Engineer: The target is a bacterial DUF2945 domain-containing protein, possibly just one domain of it: MLREGTKVQWNWAGHTATGKISQIFREDVSKDINGSTIKRQASDDEPAYLIEQDDGAQVLKSRSEVTRAD

The starting binder is a nanobody: QVQLVESGGGLVQPGGSLRLSCAASGFTVRTFDMGWFRQDPGKEREFVAALKAYSDITAYADSVKGRFTISRDNAKNTLYLQMNNPKPEDTAVYYCARIDPGVDPTAVGEIDYWGQGTQVTVSS

Predicted structure:
């Protein structure tokens, strides 16, 4: 079960990137990140997550794009 | 208003070196993942190197690892590709790209912000 504070991981150019879930969206979401509009479709069955990395970077990812890191 | 302008391409001999530059405007280079890509005629663009936003974390295609180095100069808002020991198979048009948050640098079809490209020719 993925919730706020859960550490997740995903592929970044063949490497494993990680971050912590800061927000959960169960409907389509659009976020401005550093002046770029990032969109994800979302539903109860396929949530989207705003994720914060240790260096302060933010990414928006669908449930299917991440796995639990711990 | 995002602009990426590559320069520094040209003819280079095998075993030499060449540095490509990508001058960015309309955004701050440090705050985005940035990448270099290349394309042979009739082929799709391929990943060469990426530099992660806010950090010194880099990734390279296996074919260039140990020979090419991606870097940035935050004061000049410019991305670089240092090409050491180039080989004839490195001949291509090289493109600089800005990569939106959450996009895998190797997912070429999801990248929307490209420069015009600069030709690199490694003599055989």
């Amino acid at each position: 079960m993925l919730r706020e504070g859960t550490k997740v991981q995903w592929n970044w150019a063949g490497h494993t990137a990680t971050g912590k879930i800061s927000q959960i969206f169960r409907e389509d979401v659009s976020k401005d990140i550093n002046g770029s509009t990032i969109k994800r479709q979302a539903s109860d069955d396929e949530p989207a997550y705003l994720i914060e990395q240790d260096d302060g970077a933010q990414v928006l990812k669908s449930r299917s794009e991440v796995t639990r890191a711990d | 208003q995002v602009q990426l302008v590559e320069s520094g391409g040209g003819l280079v001999q095998p075993g030499g070196s060449l540095r490509l530059s990508c001058a960015a405007s309309g955004f701050t280079v440090r705050t985005f993942d940035m990448g270099w890509f290349r394309q042979d005629p009739g082929k799709e663009r391929e990943f060469v190197a990426a530099l992660k936003a806010y950090s010194d974390i880099t990734a390279y295609a296996d074919s260039v690892k140990g020979r090419f180095t991606i870097s940035r100069d935050n004061a000049k808002n410019t991305l670089y590709l240092q090409m050491n020991n180039p080989k004839p198979e490195d001949t291509a048009v090289y493109y600089c790209a800005r990569i939106d948050p959450g996009v895998d640098p190797t997912a070429v079809g999801e990248i929307d912000y490209w420069g015009q490209g600069t030709q690199v020719t490694v003599s055989s």

Where do they meet?

Analyst: All structures here, and all verdicts on binding, are computed rather than measured. Numbering runs sequentially along each chain, not by an antibody scheme. Binder D33, A50, K52, D104 and P105 gather around target W12. In CDR1, T31 and F32 meet target N34, while CDR2's Y54 lies against target D55 and A57. In CDR3, D100 and P101 together cover target I33, S36 and I38. This design is our first reference, the running best against which each variant is compared.

Engineer: How would you classify P101R for affinity: enhancing, neutral or detrimental?

Analyst: Detrimental, by prediction. Proline rests against target I33 and I38, and arginine trades that for a salt bridge to target D55. Binder K52 and Y54 lose their hydrogen bonds, and binder E110 ends up near the like-charged target E65. The salt bridge apparently cannot repay those costs.

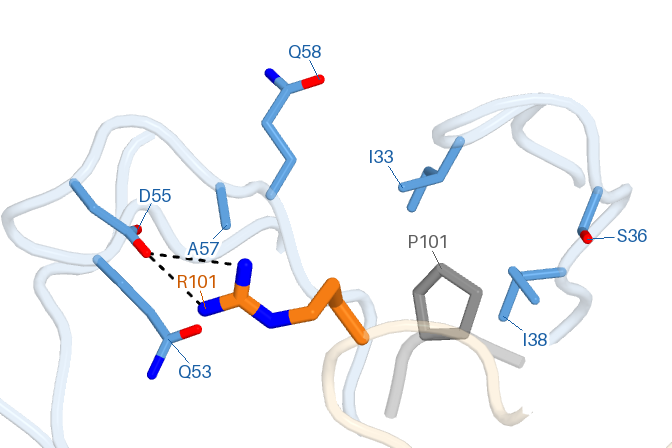
P101R, with the old side chain gray, the new one orange and target residues, including I33, I38 and D55, blue. Dashes in these pictures mark polar contacts in a single prediction; only those that persist from model to model count as bonds in the text.

Engineer: I'm curious whether A50Y/A59D holds the target more firmly than the reference does.

Analyst: No, far less firmly in the prediction. In CDR2, A50 sits against target W12, and A59 only grazes target W12, A13 and H15. The variant has no reliable placement. Tyrosine may crowd the tryptophan, but neither mutation can be blamed alone.

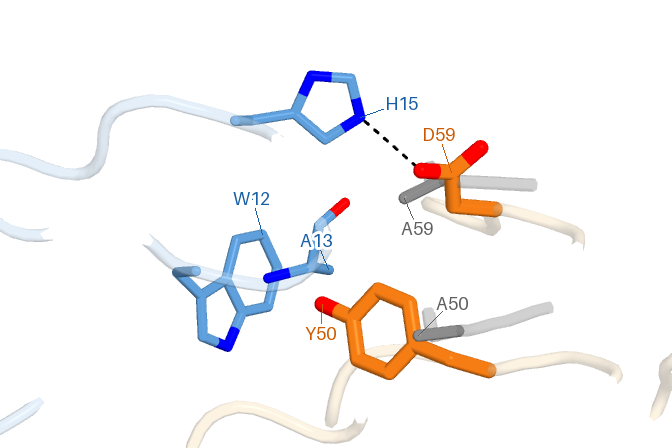
A50Y/A59D beside target W12, A13 and H15.

Engineer: Does Y54S/P101I strengthen or weaken the complex?

Analyst: It is predicted to weaken it greatly. Binder Y54 hydrogen-bonds to target N34 and covers target D55 and A57, while P101 meets the two target isoleucines. Removing both rings may undermine both patches, though the new pose is too uncertain to tell.

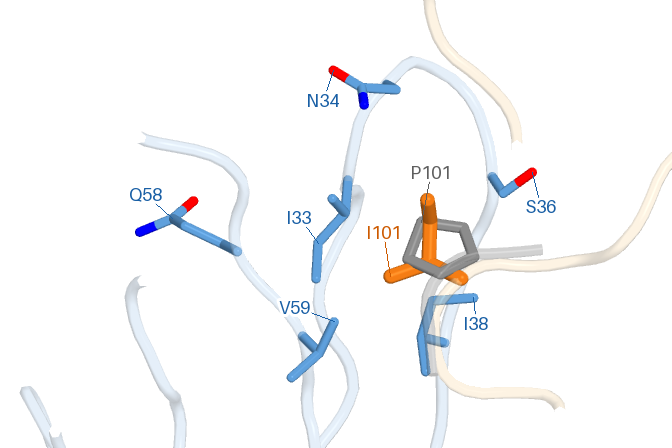
The P101I mutation near target I33, I38 and V59.

Engineer: Quick question: does T31L/Y54F make the nanobody bind better?

Analyst: Yes, predicted binding goes up, and this becomes the reference. Binder L31 keeps the backbone hydrogen bond to target N34 and adds packing against it. F54 lacks tyrosine's hydroxyl and loses its bond to that asparagine, but still covers target D55 and A57. The added packing may help, though the two mutations' contributions cannot be separated.

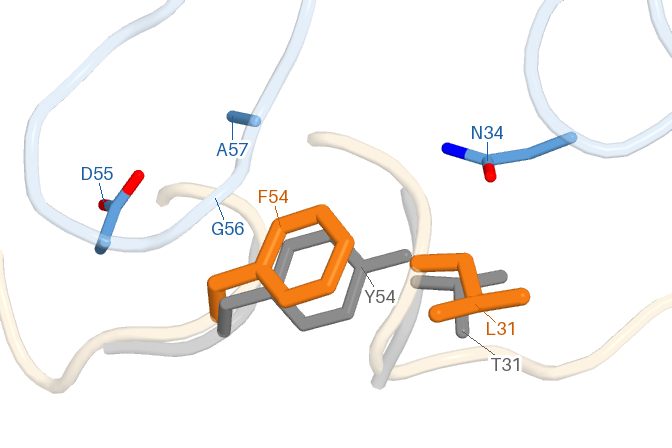
T31L/Y54F with target N34, D55, G56 and A57.

Engineer: Is F54H enhancing, neutral or detrimental?

Analyst: Detrimental to computed affinity. Histidine stays against target D55 but loses target A57. A smaller, more polar ring is probably a poorer partner for alanine's methyl group.

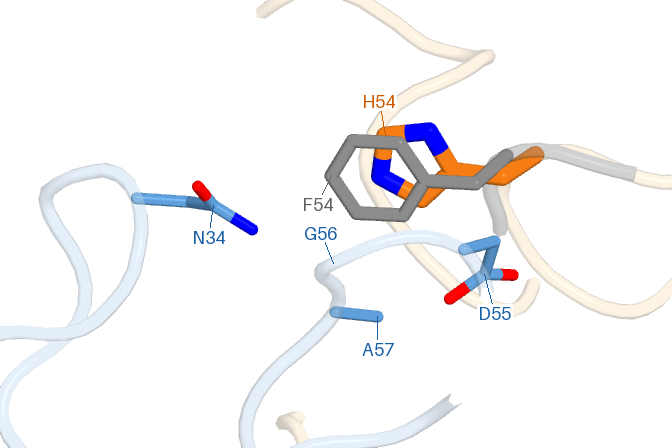
F54H near target D55 and A57.

Engineer: Does D33S leave the target more firmly bound?

Analyst: No, less firmly, as modelled. In CDR1, D33 both touches target W12 and hydrogen-bonds to it, whereas serine hardly reaches it. Aspartate suits the indole NH of tryptophan, and shortening it with nothing gained elsewhere plausibly explains the drop.

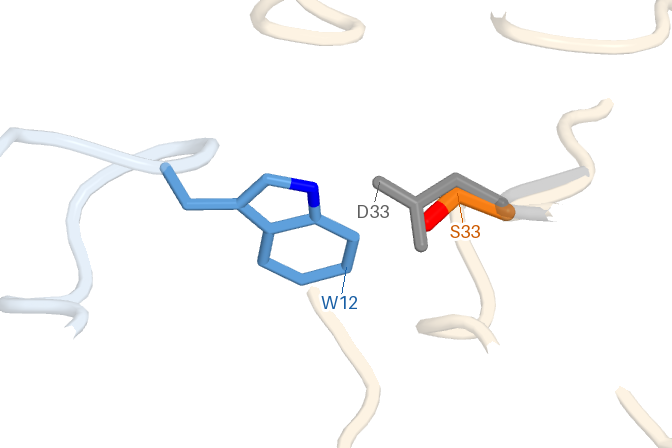
D33S beside target W12.

Engineer: Is the complex stronger or weaker with L31T/P101F?

Analyst: Much weaker, the prediction says, with no trustworthy pose. In the reference, L31 lies against target N34, and P101 against target I33, I38 and V59. Threonine was tolerated in the starting design, so the bulky phenylalanine is the likelier cause, but this pair doesn't isolate it.

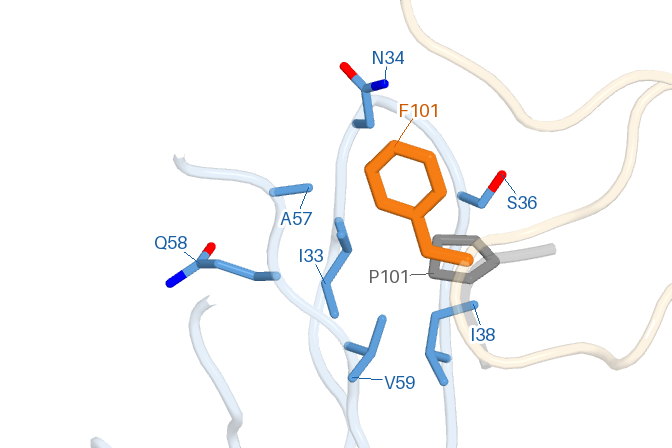
The P101F mutation among target I33, I38 and V59.

Engineer: Does F32L improve binding?

Analyst: Yes, computed binding rises, and F32L joins the reference. In CDR1, leucine keeps the contact with target N34 and gives up target S36, which binder P101 now touches. The smaller side chain may let CDR3 settle closer.

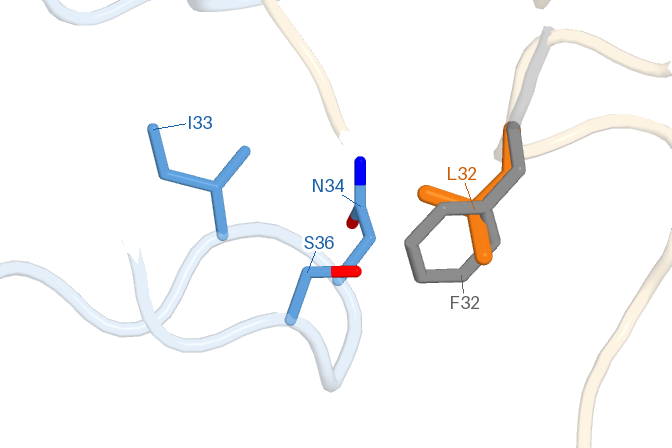
F32L with target I33, N34 and S36.

Engineer: How would you classify F54L?

Analyst: Neutral for predicted affinity, so F54 stays. Leucine covers target D55 and A57 as phenylalanine does, suggesting that this patch needs a well-fitting nonpolar group, which need not be aromatic.

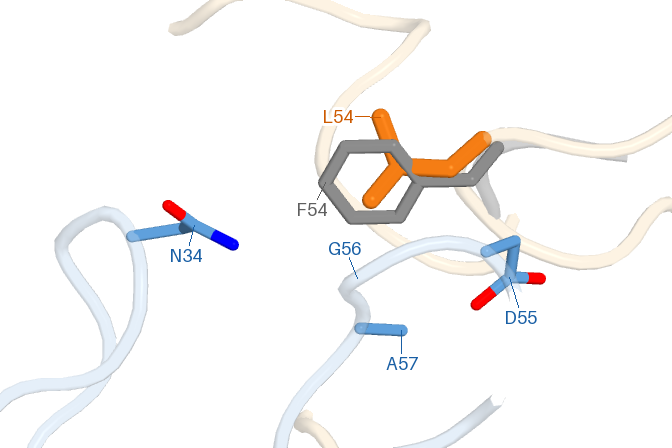
F54L beside target D55, G56 and A57.

Engineer: I wonder whether L32I/D33N grips the target more firmly.

Analyst: No, about as firmly by prediction, and the reference stands. Binder I32 still meets target N34, but N33 only brushes target W12. Binder L31 and T58 lose backbone hydrogen bonds, while binder R98 gains a bond to the backbone of target G35, perhaps compensating. So the bond from position 33 to the tryptophan seems dispensable in some settings.

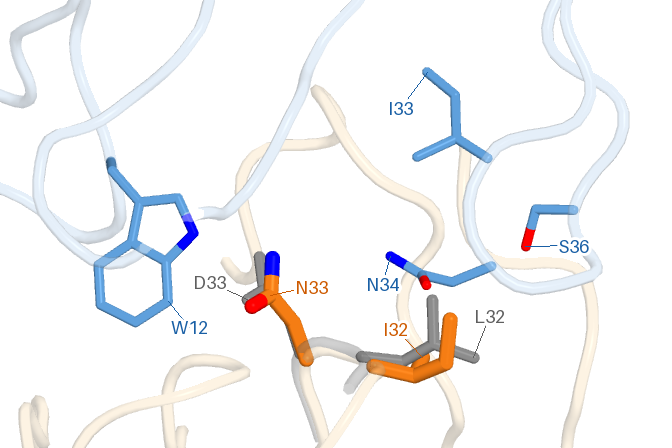
L32I/D33N with target W12, N34 and S36.

Engineer: Does F54M/S55R strengthen the complex or weaken it?

Analyst: It weakens the modelled complex. Methionine loses target A57 and scarcely reaches target D55. Arginine lies against that aspartate, which serine only grazed, but forms no salt bridge. Binder K52 also loses its bond to target Q53. Either CDR2 mutation could be responsible.

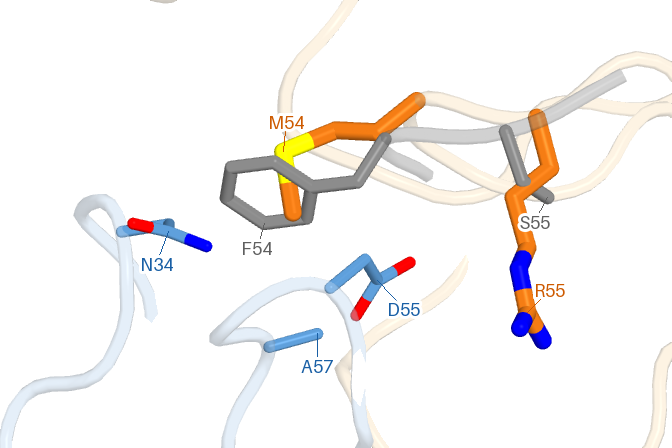
F54M/S55R near target N34, D55 and A57.

Engineer: Quick one: is binding better with R98T?

Analyst: No, it is expected to be far worse. In the reference, CDR3's R98 hydrogen-bonds to target S36. Threonine makes no lasting contact with the target, and binder L32 comes away from target N34. Arginine's reach may support this whole edge of the interface.

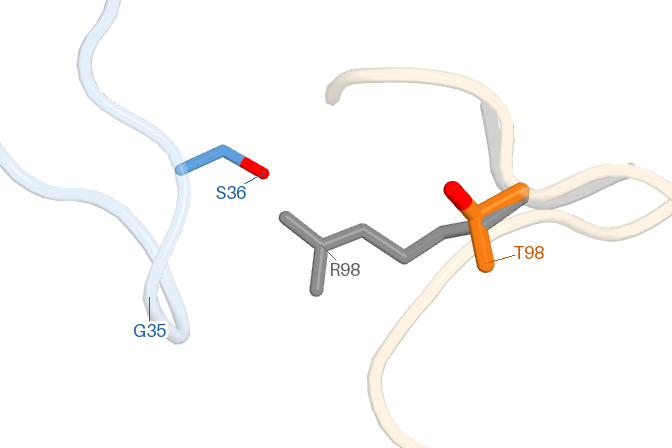
R98T beside target G35 and S36.

Engineer: Would you call D100N enhancing, neutral or detrimental?

Analyst: Enhancing, by prediction, and it enters the reference. Asparagine retains the hydrogen bond to target S36 and the contact with target I38, and adds a bond to the backbone of target T37. Its amide can donate a hydrogen bond, unlike charged aspartate, which may explain the gain. Binder L32 now touches target S36 and F54 touches target G56, although R98's bond to S36 becomes a simple contact and binder D104 leaves target W12.

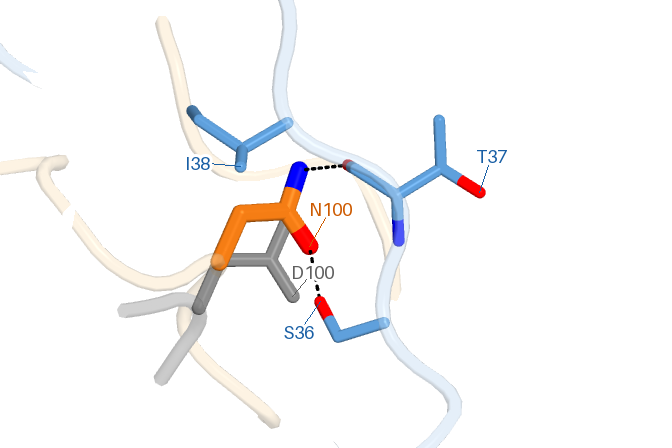
D100N with target S36, T37 and I38.

Engineer: Is the target held more firmly with S55P?

Analyst: No, far less firmly in the model. Either residue only skims target D55, so direct contact doesn't explain it. Binder L32 loses target N34 and S36, and F54 loses target G56, though D104 regains target W12. Proline's constrained backbone may distort CDR2 and shift its neighbours.

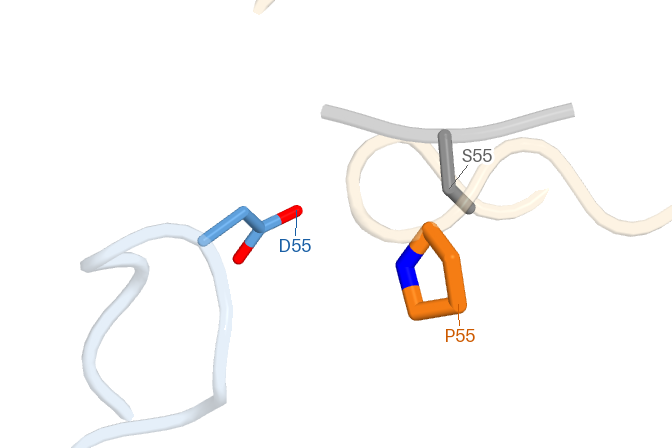
S55P beside target D55.

Engineer: Does K52Y make the complex stronger or weaker?

Analyst: Much weaker, as computed. Like lysine, tyrosine lies against target W12 and hydrogen-bonds to target Q53, and it even adds packing there. The losses are distant: binder L32 and R98 leave target S36, and N100 loses its bond to target T37. The rigid ring may fit in CDR2 only by displacing the other loops.

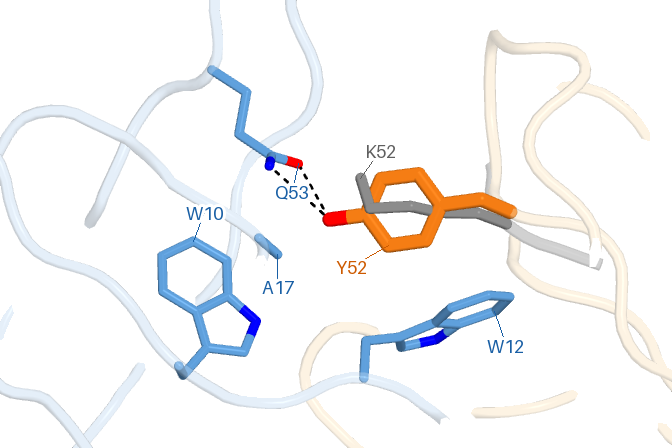
K52Y among target W10, W12, A17 and Q53.

Engineer: Does G102V make it bind better?

Analyst: No, predicted binding is far worse. The backbone of this CDR3 glycine hydrogen-bonds to target R40 and K61. Valine touches target I38, R40 and L60, but keeps only the K61 bond. Binder N100 loses target I38, and L32 and F54 also shed contacts. The loop probably needs glycine's small size or flexibility to approach closely.

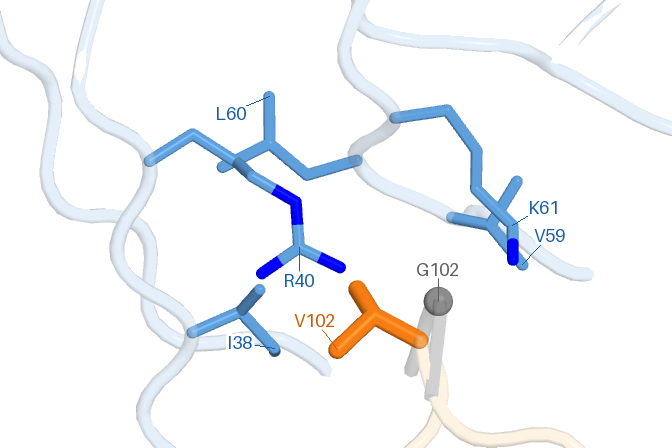
G102V with target I38, R40, L60 and K61.

Engineer: Classify P101Q for me: enhancing, neutral or detrimental?

Analyst: Strongly detrimental to predicted affinity. In this reference, proline nestles among target I33, S36, I38 and V59, and its backbone hydrogen-bonds to that of target L60. Glutamine keeps only I38. As with arginine, a flexible polar chain seems ill suited to this largely nonpolar patch.

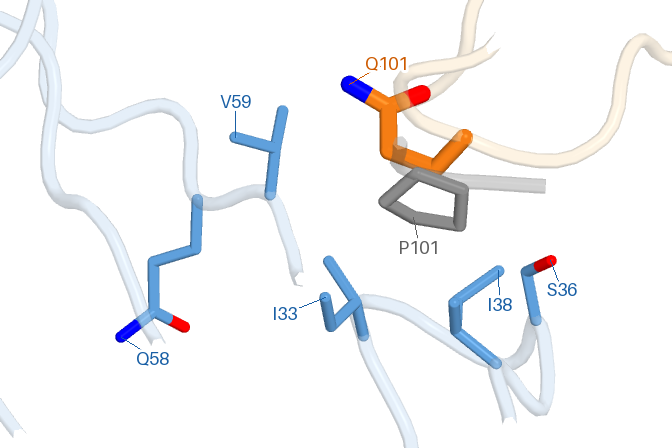
P101Q among target I33, S36, I38 and V59.

Engineer: Which design comes out best overall?

Analyst: The one carrying T31L/F32L/Y54F/D100N. It is predicted to bind far better than the start, with a confidently modelled interface. Its sequence is: QVQLVESGGGLVQPGGSLRLSCAASGFTVRLLDMGWFRQDPGKEREFVAALKAFSDITAYADSVKGRFTISRDNAKNTLYLQMNNPKPEDTAVYYCARINPGVDPTAVGEIDYWGQGTQVTVSS

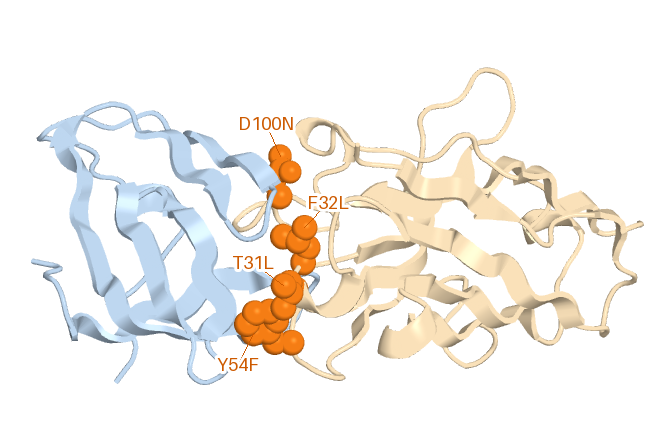
The whole final complex, with the target pale blue, the binder pale orange and the side chains of T31L/F32L/Y54F/D100N as orange spheres.

Engineer: So what does this target want from a binder?

Analyst: The predictions favor a closely fitted CDR3. That means proline at 101 against target I33, I38 and V59, glycine at 102 for backbone bonds to target R40 and K61, an amide at 100 for target S36 and T37, and a long arginine at 98.

They also favor leucines at binder 31 and 32 beside target N34, and phenylalanine or leucine at 54 over target D55 and A57, though L31's gain appears only together with F54. Around target W12, they favor keeping binder D33, a small A50 and a flexible K52, with D104, P105 and T106 contacting target N11 to A13.

They argue against long polar side chains at binder 101, added bulk at 52 or 102, proline at 55, histidine at 54, and shorter side chains at 33 or 98. A new local contact tends not to pay when it costs existing ones across the interface.